# Nanobody interface with UPF0102 protein SAMN05444166_5756

Target, UPF0102 protein SAMN05444166_5756: MNPIVRAALNRLLGSRGERHAARYLREQGFRILAKGYRTPLGEIDLIARDGDVLVFVEVKSRRQGQPAEAVTLEKQRRLTMAALQFLARHRLLENQQARFDVVAIVWPDDRKAPTVEHFRNAFEAVGRGQMFR

Starting nanobody, numbered sequentially rather than by an antibody scheme: DVQLVESGGGLVQAGGSLRLSCAASGFTIIEYYMYWGRQAPGKGREWVSGIYGSGGDTAYASSVKGRFTISRDNAKNTLYLQMNNLKPEDTALYYCARGEIENNRFSSYWGQGTQVTVSS

All structures and effects on binding were computed with a model, not measured.

## CDR1, CDR2 and CDR3 around the target's Leu84 helix

The first mutant was Y33T+G53K+E100V+F106M. Binder Tyr33 lay against target Leu41, Leu84, Gln85 and Ala88, while binder Phe106 rested on target Leu84 and Leu87 and paired its backbone with Asn95 and Gln96. Binder Gly53 and Glu100 only grazed the target. Computed against the starting design, the mutant was strongly negative for binding. No reliable pose emerged. Losing both aromatic rings probably uncovered the helix's leucines, although the other mutations may have contributed. The starting design remained the incumbent.

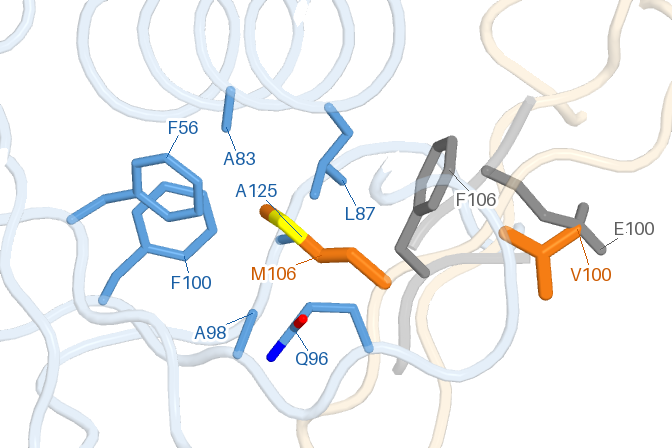
F106M and E100V near target Leu87, Gln96, Ala98 and Phe100, with old side chains in gray, new ones in orange and target residues in blue. Here and below, any dashes link polar atoms that lie close in one sampled model; some don't hold up in repeat predictions, and the text doesn't count them.

E31D+Y33S changed binder Tyr33 again, along with Glu31, which brushed target Arg128. When the pair was introduced, the predicted complex was much weaker, and its geometry was uncertain. As with threonine, a small polar residue at position 33 probably could not cover the surface that a ring did.

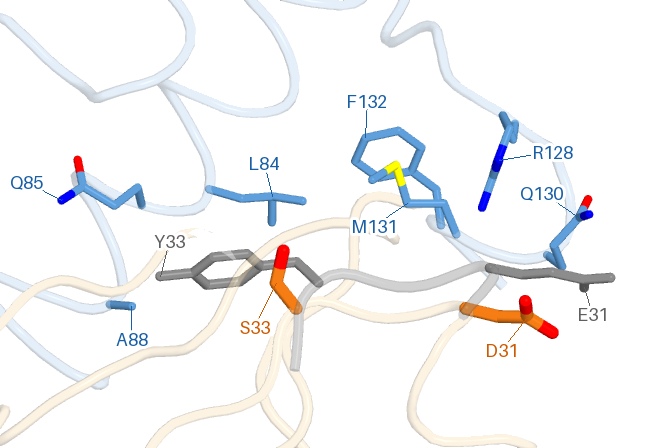
Y33S and E31D with target Leu84, Gln85, Ala88 and Arg128.

D57M+S108K replaced binder Asp57, which leaned on target Leu41, and binder Ser108, which just reached target Glu94. The model said that the pair weakened the interface. It gave no dependable pose, so contacts could not show whether removing the acid or adding the long lysine mattered more.

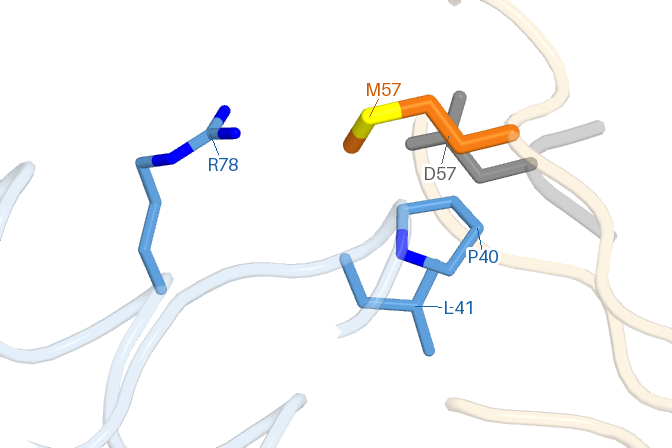
D57M with target Pro40, Leu41 and Arg78.

S54D+F106Y altered binder Ser54, at the edge of target Phe132, and added a hydroxyl to the ring lying on target Leu84 and Leu87. This mutant was predicted to keep about the affinity of the incumbent, and it was not carried forward. Binder Tyr106 retained both leucines and the backbone pairing with target Gln96, though not with Asn95. Binder Asp54 found no lasting partner, and binder Tyr52 lost target Phe132. Tyrosine seemed an adequate substitute at 106, presumably because the ring survived.

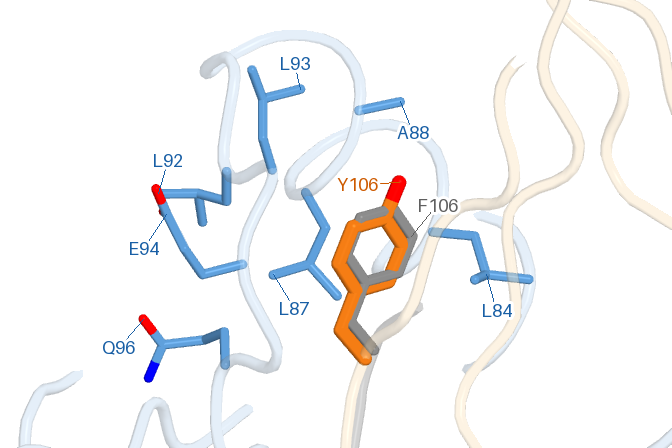
F106Y with target Leu84, Leu87, Leu93 and Gln96.

E31D+Y33F+Y52F+D57E swapped the binder's acids near target Arg128 and Leu41 and removed the hydroxyls from two tyrosines. Binder Tyr33 sat on the helix, and binder Tyr52 covered target Leu41, Met81, Leu84, Met131 and Phe132. The computed outcome was positive for binding, and the mutant became the incumbent.

Binder Phe33 now met target Leu84, Ala88 and Leu93, while binder Phe52 kept target Leu41, Met81 and Leu84. The binder's Glu57 stayed on target Leu41, and its Asp31 grazed target Met131. Elsewhere, binder Tyr35 reached target Leu93, binder Ala59 reached target Gln85, and binder Arg105 gained a hydrogen bond to target Asn95, although some packing on target Arg128 and Leu87 was lost. Phenylalanine plausibly suited this greasy surface because it has no hydroxyl to strip of water, but no single mutation could take the credit.

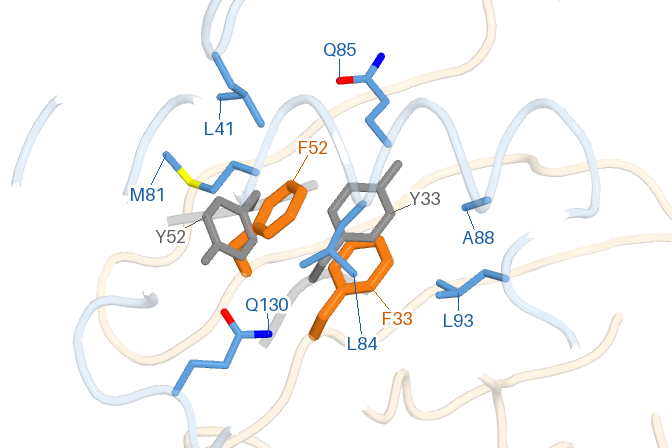
Y52F and Y33F with target Leu41, Met81, Leu84, Ala88 and Leu93.

## CDR3 along the target's Leu93 loop and adjoining strand

E102R+S108V changed binder Glu102, which had no steady partner, and Ser108, which in the new incumbent hydrogen-bonded to the backbone of target Leu93 through both its backbone and its side chain. With these mutations, the modelled complex was weaker. Binder Arg102 also went unpartnered, and Val108 only skimmed target Glu94. The contacts of binder Phe33 with target Leu93 and binder Ala59 with target Gln85 disappeared, as did the hydrogen bond from binder Arg105 to target Asn95. Valine lacks serine's hydroxyl, and its branched shape may have pushed the loop away.

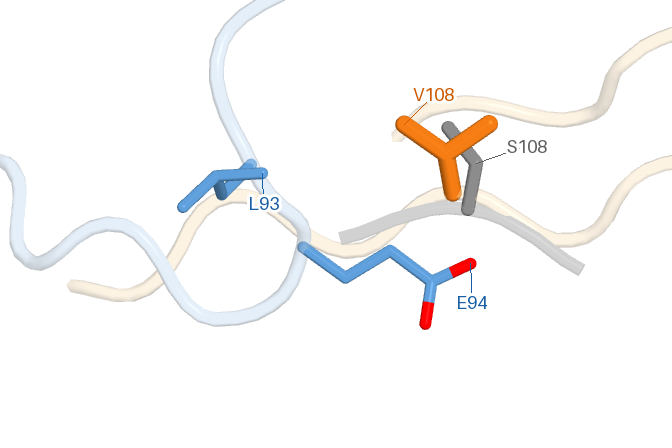
S108V with target Leu93 and Glu94.

G53E+F106N replaced binder Gly53, which made no stable contact, and Phe106, now nestled among target Leu84, Leu87, Leu93, Ala98 and Phe100. According to the model, the pair greatly weakened the interface. The binder could not be placed reliably. Asparagine could in principle keep the backbone hydrogen bonds, so the likelier problem was a small polar amide in a hydrophobic pocket, with an unknown contribution from the new acid.

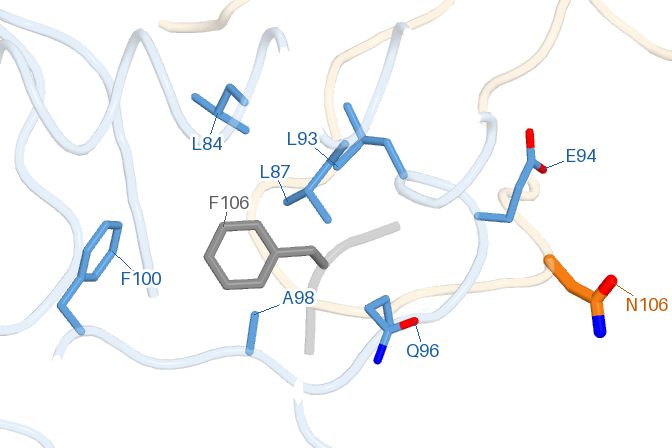
F106N, overlaid on the earlier design's pose, with target Leu84, Leu87, Leu93, Ala98 and Phe100.

In I101E+R105L, the outgoing binder Ile101 had touched target Leu84 and Phe132, and binder Arg105 had lain along target Asn95 and Gln97, hydrogen-bonding to the former. The mutant was expected to lose a great deal of affinity, and it had no trustworthy pose. Either mutation could have been responsible, since one brought a charge to nonpolar neighbours and the other offered only hydrocarbon to polar amides.

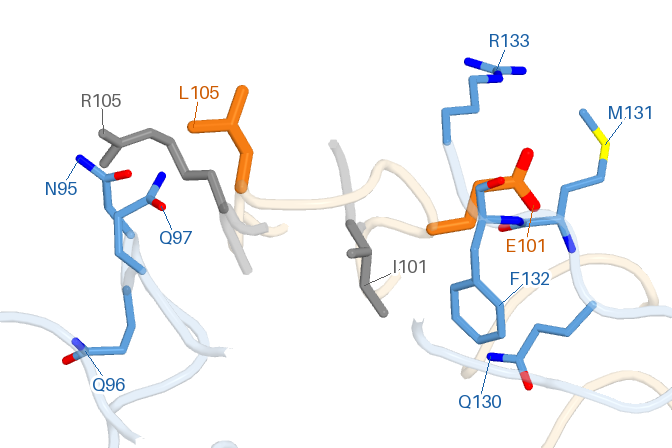
R105L and I101E, superimposed on the earlier design's pose, with target Asn95, Gln97, Met131 and Phe132.

## Around target Gln85, Ala88 and Leu93

Y35N+S54K exchanged binder Tyr35, which lay on target Ala88 and Leu93, and binder Ser54, now without a regular contact. Computed against the incumbent, it was strongly negative for binding. The model settled on no clear arrangement. Asparagine was probably too short and polar to replace the ring, though the lysine's effect was not separated.

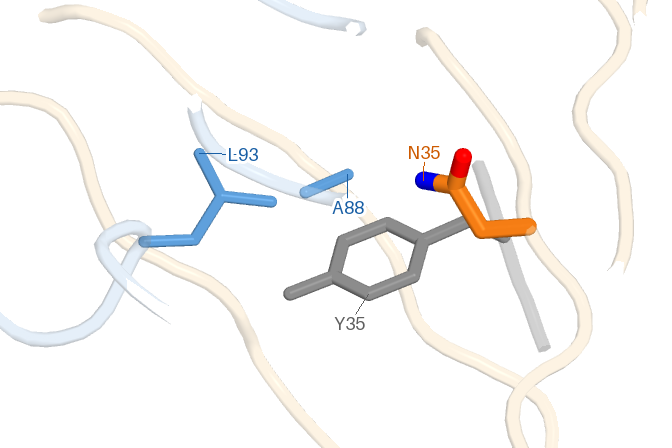
Y35N with target Ala88 and Leu93.

A59Y+N103M changed binder Ala59, which sat against target Gln85, and binder Asn103, which lightly touched target Gln97. When both were introduced, the predicted complex was far weaker and had no well-defined pose. Tyrosine may have been too bulky for a space that fitted a methyl group, but methionine could also have disturbed CDR3.

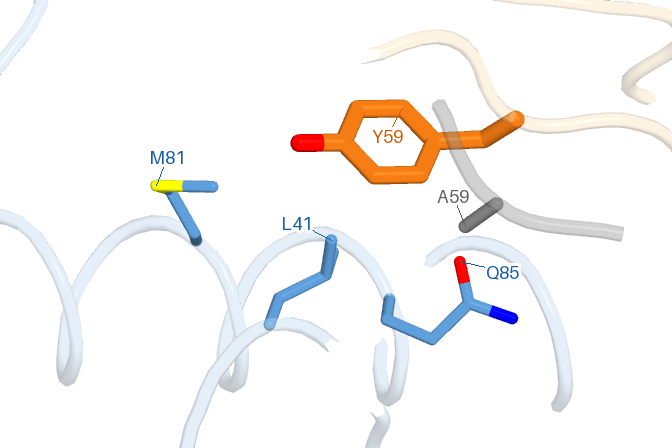
A59Y with target Leu41, Met81 and Gln85.

F33Y+E102R restored the hydroxyl to the binder ring lying on target Leu84, Ala88 and Leu93, and reversed the charge of the unengaged binder Glu102. The model indicated a severely weakened interface, with no reliable pose. E102R had appeared earlier in a milder loss, which suggested that the hydroxyl was unwelcome on this nonpolar patch. Neither mutation was tested alone, however.

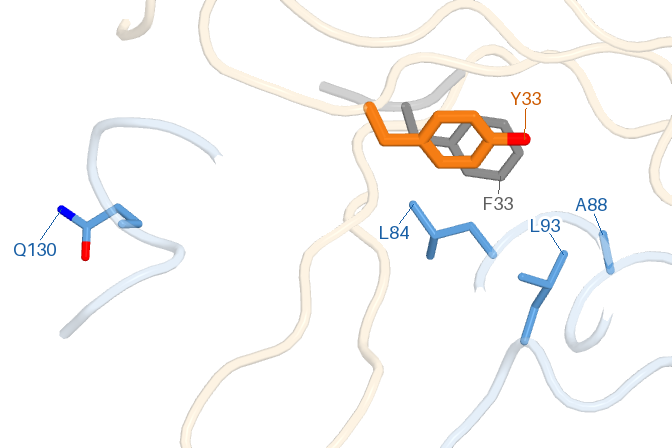
F33Y with target Leu84, Ala88 and Leu93.

T58V+S108F replaced binder Thr58, in marginal contact with target Leu41, and binder Ser108, bonded to the backbone of target Leu93. The mutant was predicted to lose affinity sharply, and its placement was unresolved. Like lysine and valine before it, phenylalanine added bulk and removed the hydroxyl at 108, consistent with a site that suited a small hydrogen-bonding residue.

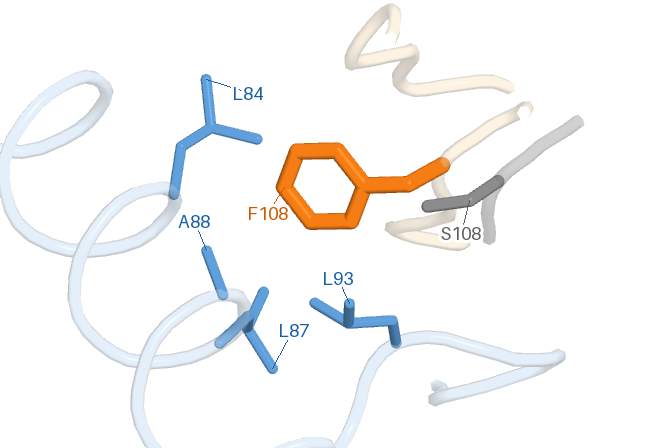
S108F with target Leu84, Leu87, Ala88 and Leu93.

## The CDR3 strand pairing and the target's C-terminal tail

G55P+F106Y changed binder Gly55, which had no persistent contact, and revisited binder Phe106 in its leucine-lined pocket. The computed comparison was positive for binding, and this mutant became the incumbent. Binder Tyr106 kept target Leu84, Leu87, Leu93 and Ala98 and the backbone pairing with Asn95 and Gln96, but left target Phe100. Binder Asp31 gained target Gly129, while binder Phe52 lost target Leu84.

Binder Pro55 made no steady contact, so the contacts did not readily explain the gain. F106Y had earlier been part of a neutral mutant, hinting that proline helped by stiffening CDR2, but the background and the accompanying mutation both differed.

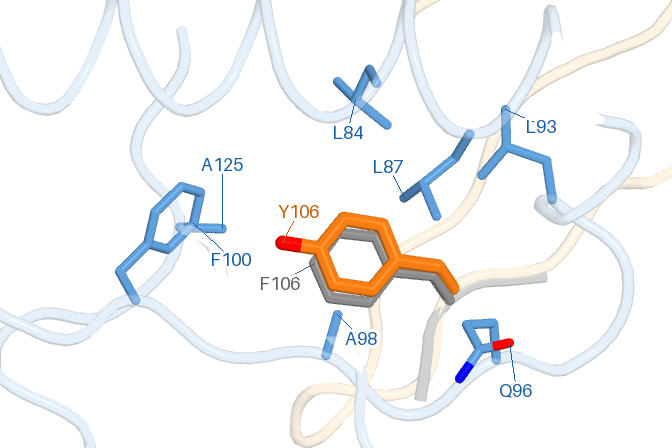
F106Y with target Leu84, Leu87, Leu93, Ala98 and Phe100.

D31Y+Y32F altered binder Asp31 and Tyr32, which rested on target Gly129 and Met131 respectively. Once the pair was introduced, the modelled complex was weaker. Both new rings merely brushed target Met131. Making this edge more hydrophobic apparently bought no packing, perhaps because the tail offers exposed backbone and polar groups.

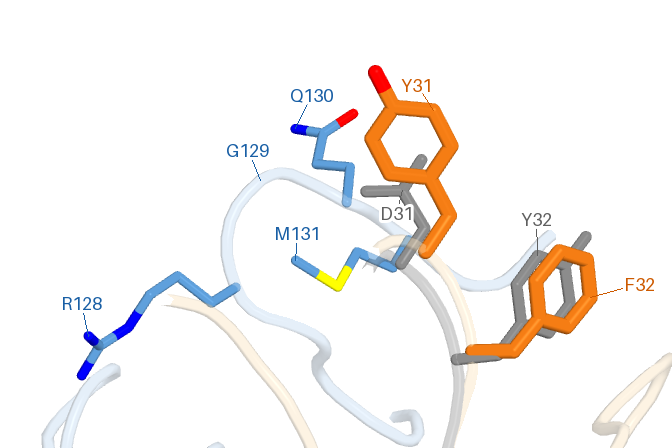
D31Y and Y32F with target Arg128, Gly129, Gln130 and Met131.

Y35L+N104D replaced binder Tyr35, on target Leu93, and binder Asn104, which paired its backbone with target Ala98 and hydrogen-bonded to target Asn121. The model said that the interface was much weaker, and it offered no convincing pose. Aspartate cannot donate a side-chain hydrogen bond as asparagine does, and leucine lacks tyrosine's reach and flat face. Either could have accounted for the loss.

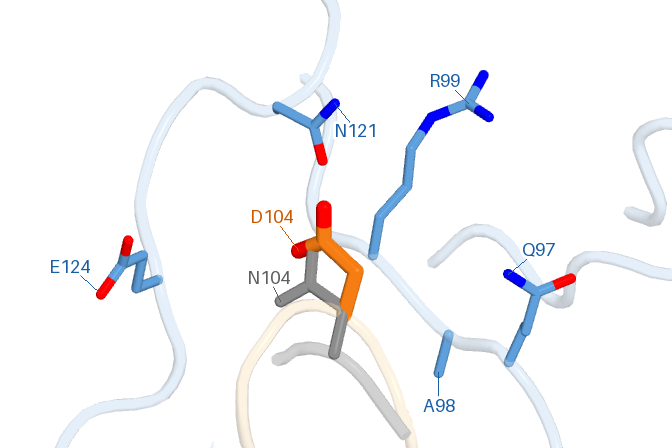
N104D with target Ala98, Arg99, Asn121 and Glu124.

G53Q+R105N changed binder Gly53, still without a steady partner, and Arg105, which ran along target Asn95 and Gln97 and bonded to the latter through its backbone. The mutant was predicted to gain affinity and became the incumbent. Binder Gln53 reached target Gly127, and binder Asn105 hydrogen-bonded to target Asn95 and the backbone of Gln96. Binder Phe52 regained target Leu84, while binder Asp31 left target Gly129. Neutral amides seemed to suit these polar edges, although their separate contributions were unknown.

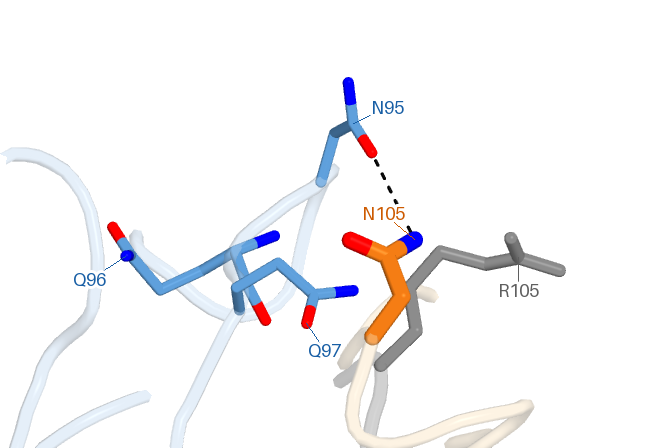
R105N with target Asn95, Gln96 and Gln97.

## The whole interface

The best design combined E31D+Y33F+Y52F+G53Q+G55P+D57E+R105N+F106Y. It had a confidently modelled interface and was predicted to bind far better than the start.

Its sequence: DVQLVESGGGLVQAGGSLRLSCAASGFTIIDYFMYWGRQAPGKGREWVSGIFQSPGETAYASSVKGRFTISRDNAKNTLYLQMNNLKPEDTALYYCARGEIENNNYSSYWGQGTQVTVSS

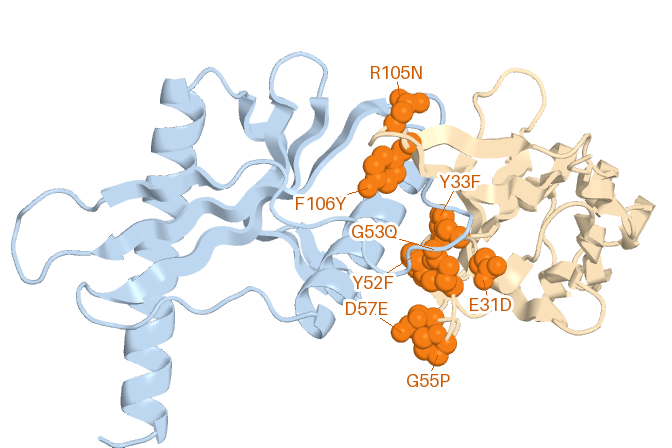
The whole final complex, with the target in pale blue, the binder in pale orange and side chains that differ from the start as orange spheres.

The predictions favored aromatic cover for the hydrophobic surface formed by target Leu41, Met81, Leu84, Leu87 and Leu93. On the binder this meant phenylalanine at 33 and 52, tyrosine at 35 and either ring at 106, with the unvaried framework Trp47 on the same helix. Nonpolar binder Ile101 lay against target Met131 and Phe132.

Around that core, they favored backbone pairing between CDR3 and the target stretch from Leu93 to Ala98, supported by the binder's short, neutral Asn104, Asn105 and Ser108. In the best model, binder Tyr32 hydrogen-bonded to target Gln130, and binder Glu57 and Arg45 formed salt bridges with target Arg77 and Glu94 respectively. CDR2 also accommodated Gln53 and Pro55.

The predictions disfavored losing the rings at binder positions 33, 35 or 106, adding bulk at 59 or 108, placing charge at 53, 101 or 104, and putting arginine at 102. Because every mutant combined mutations, these preferences remained inferences, best supported at 33, 106 and 108, where several substitutions pointed the same way.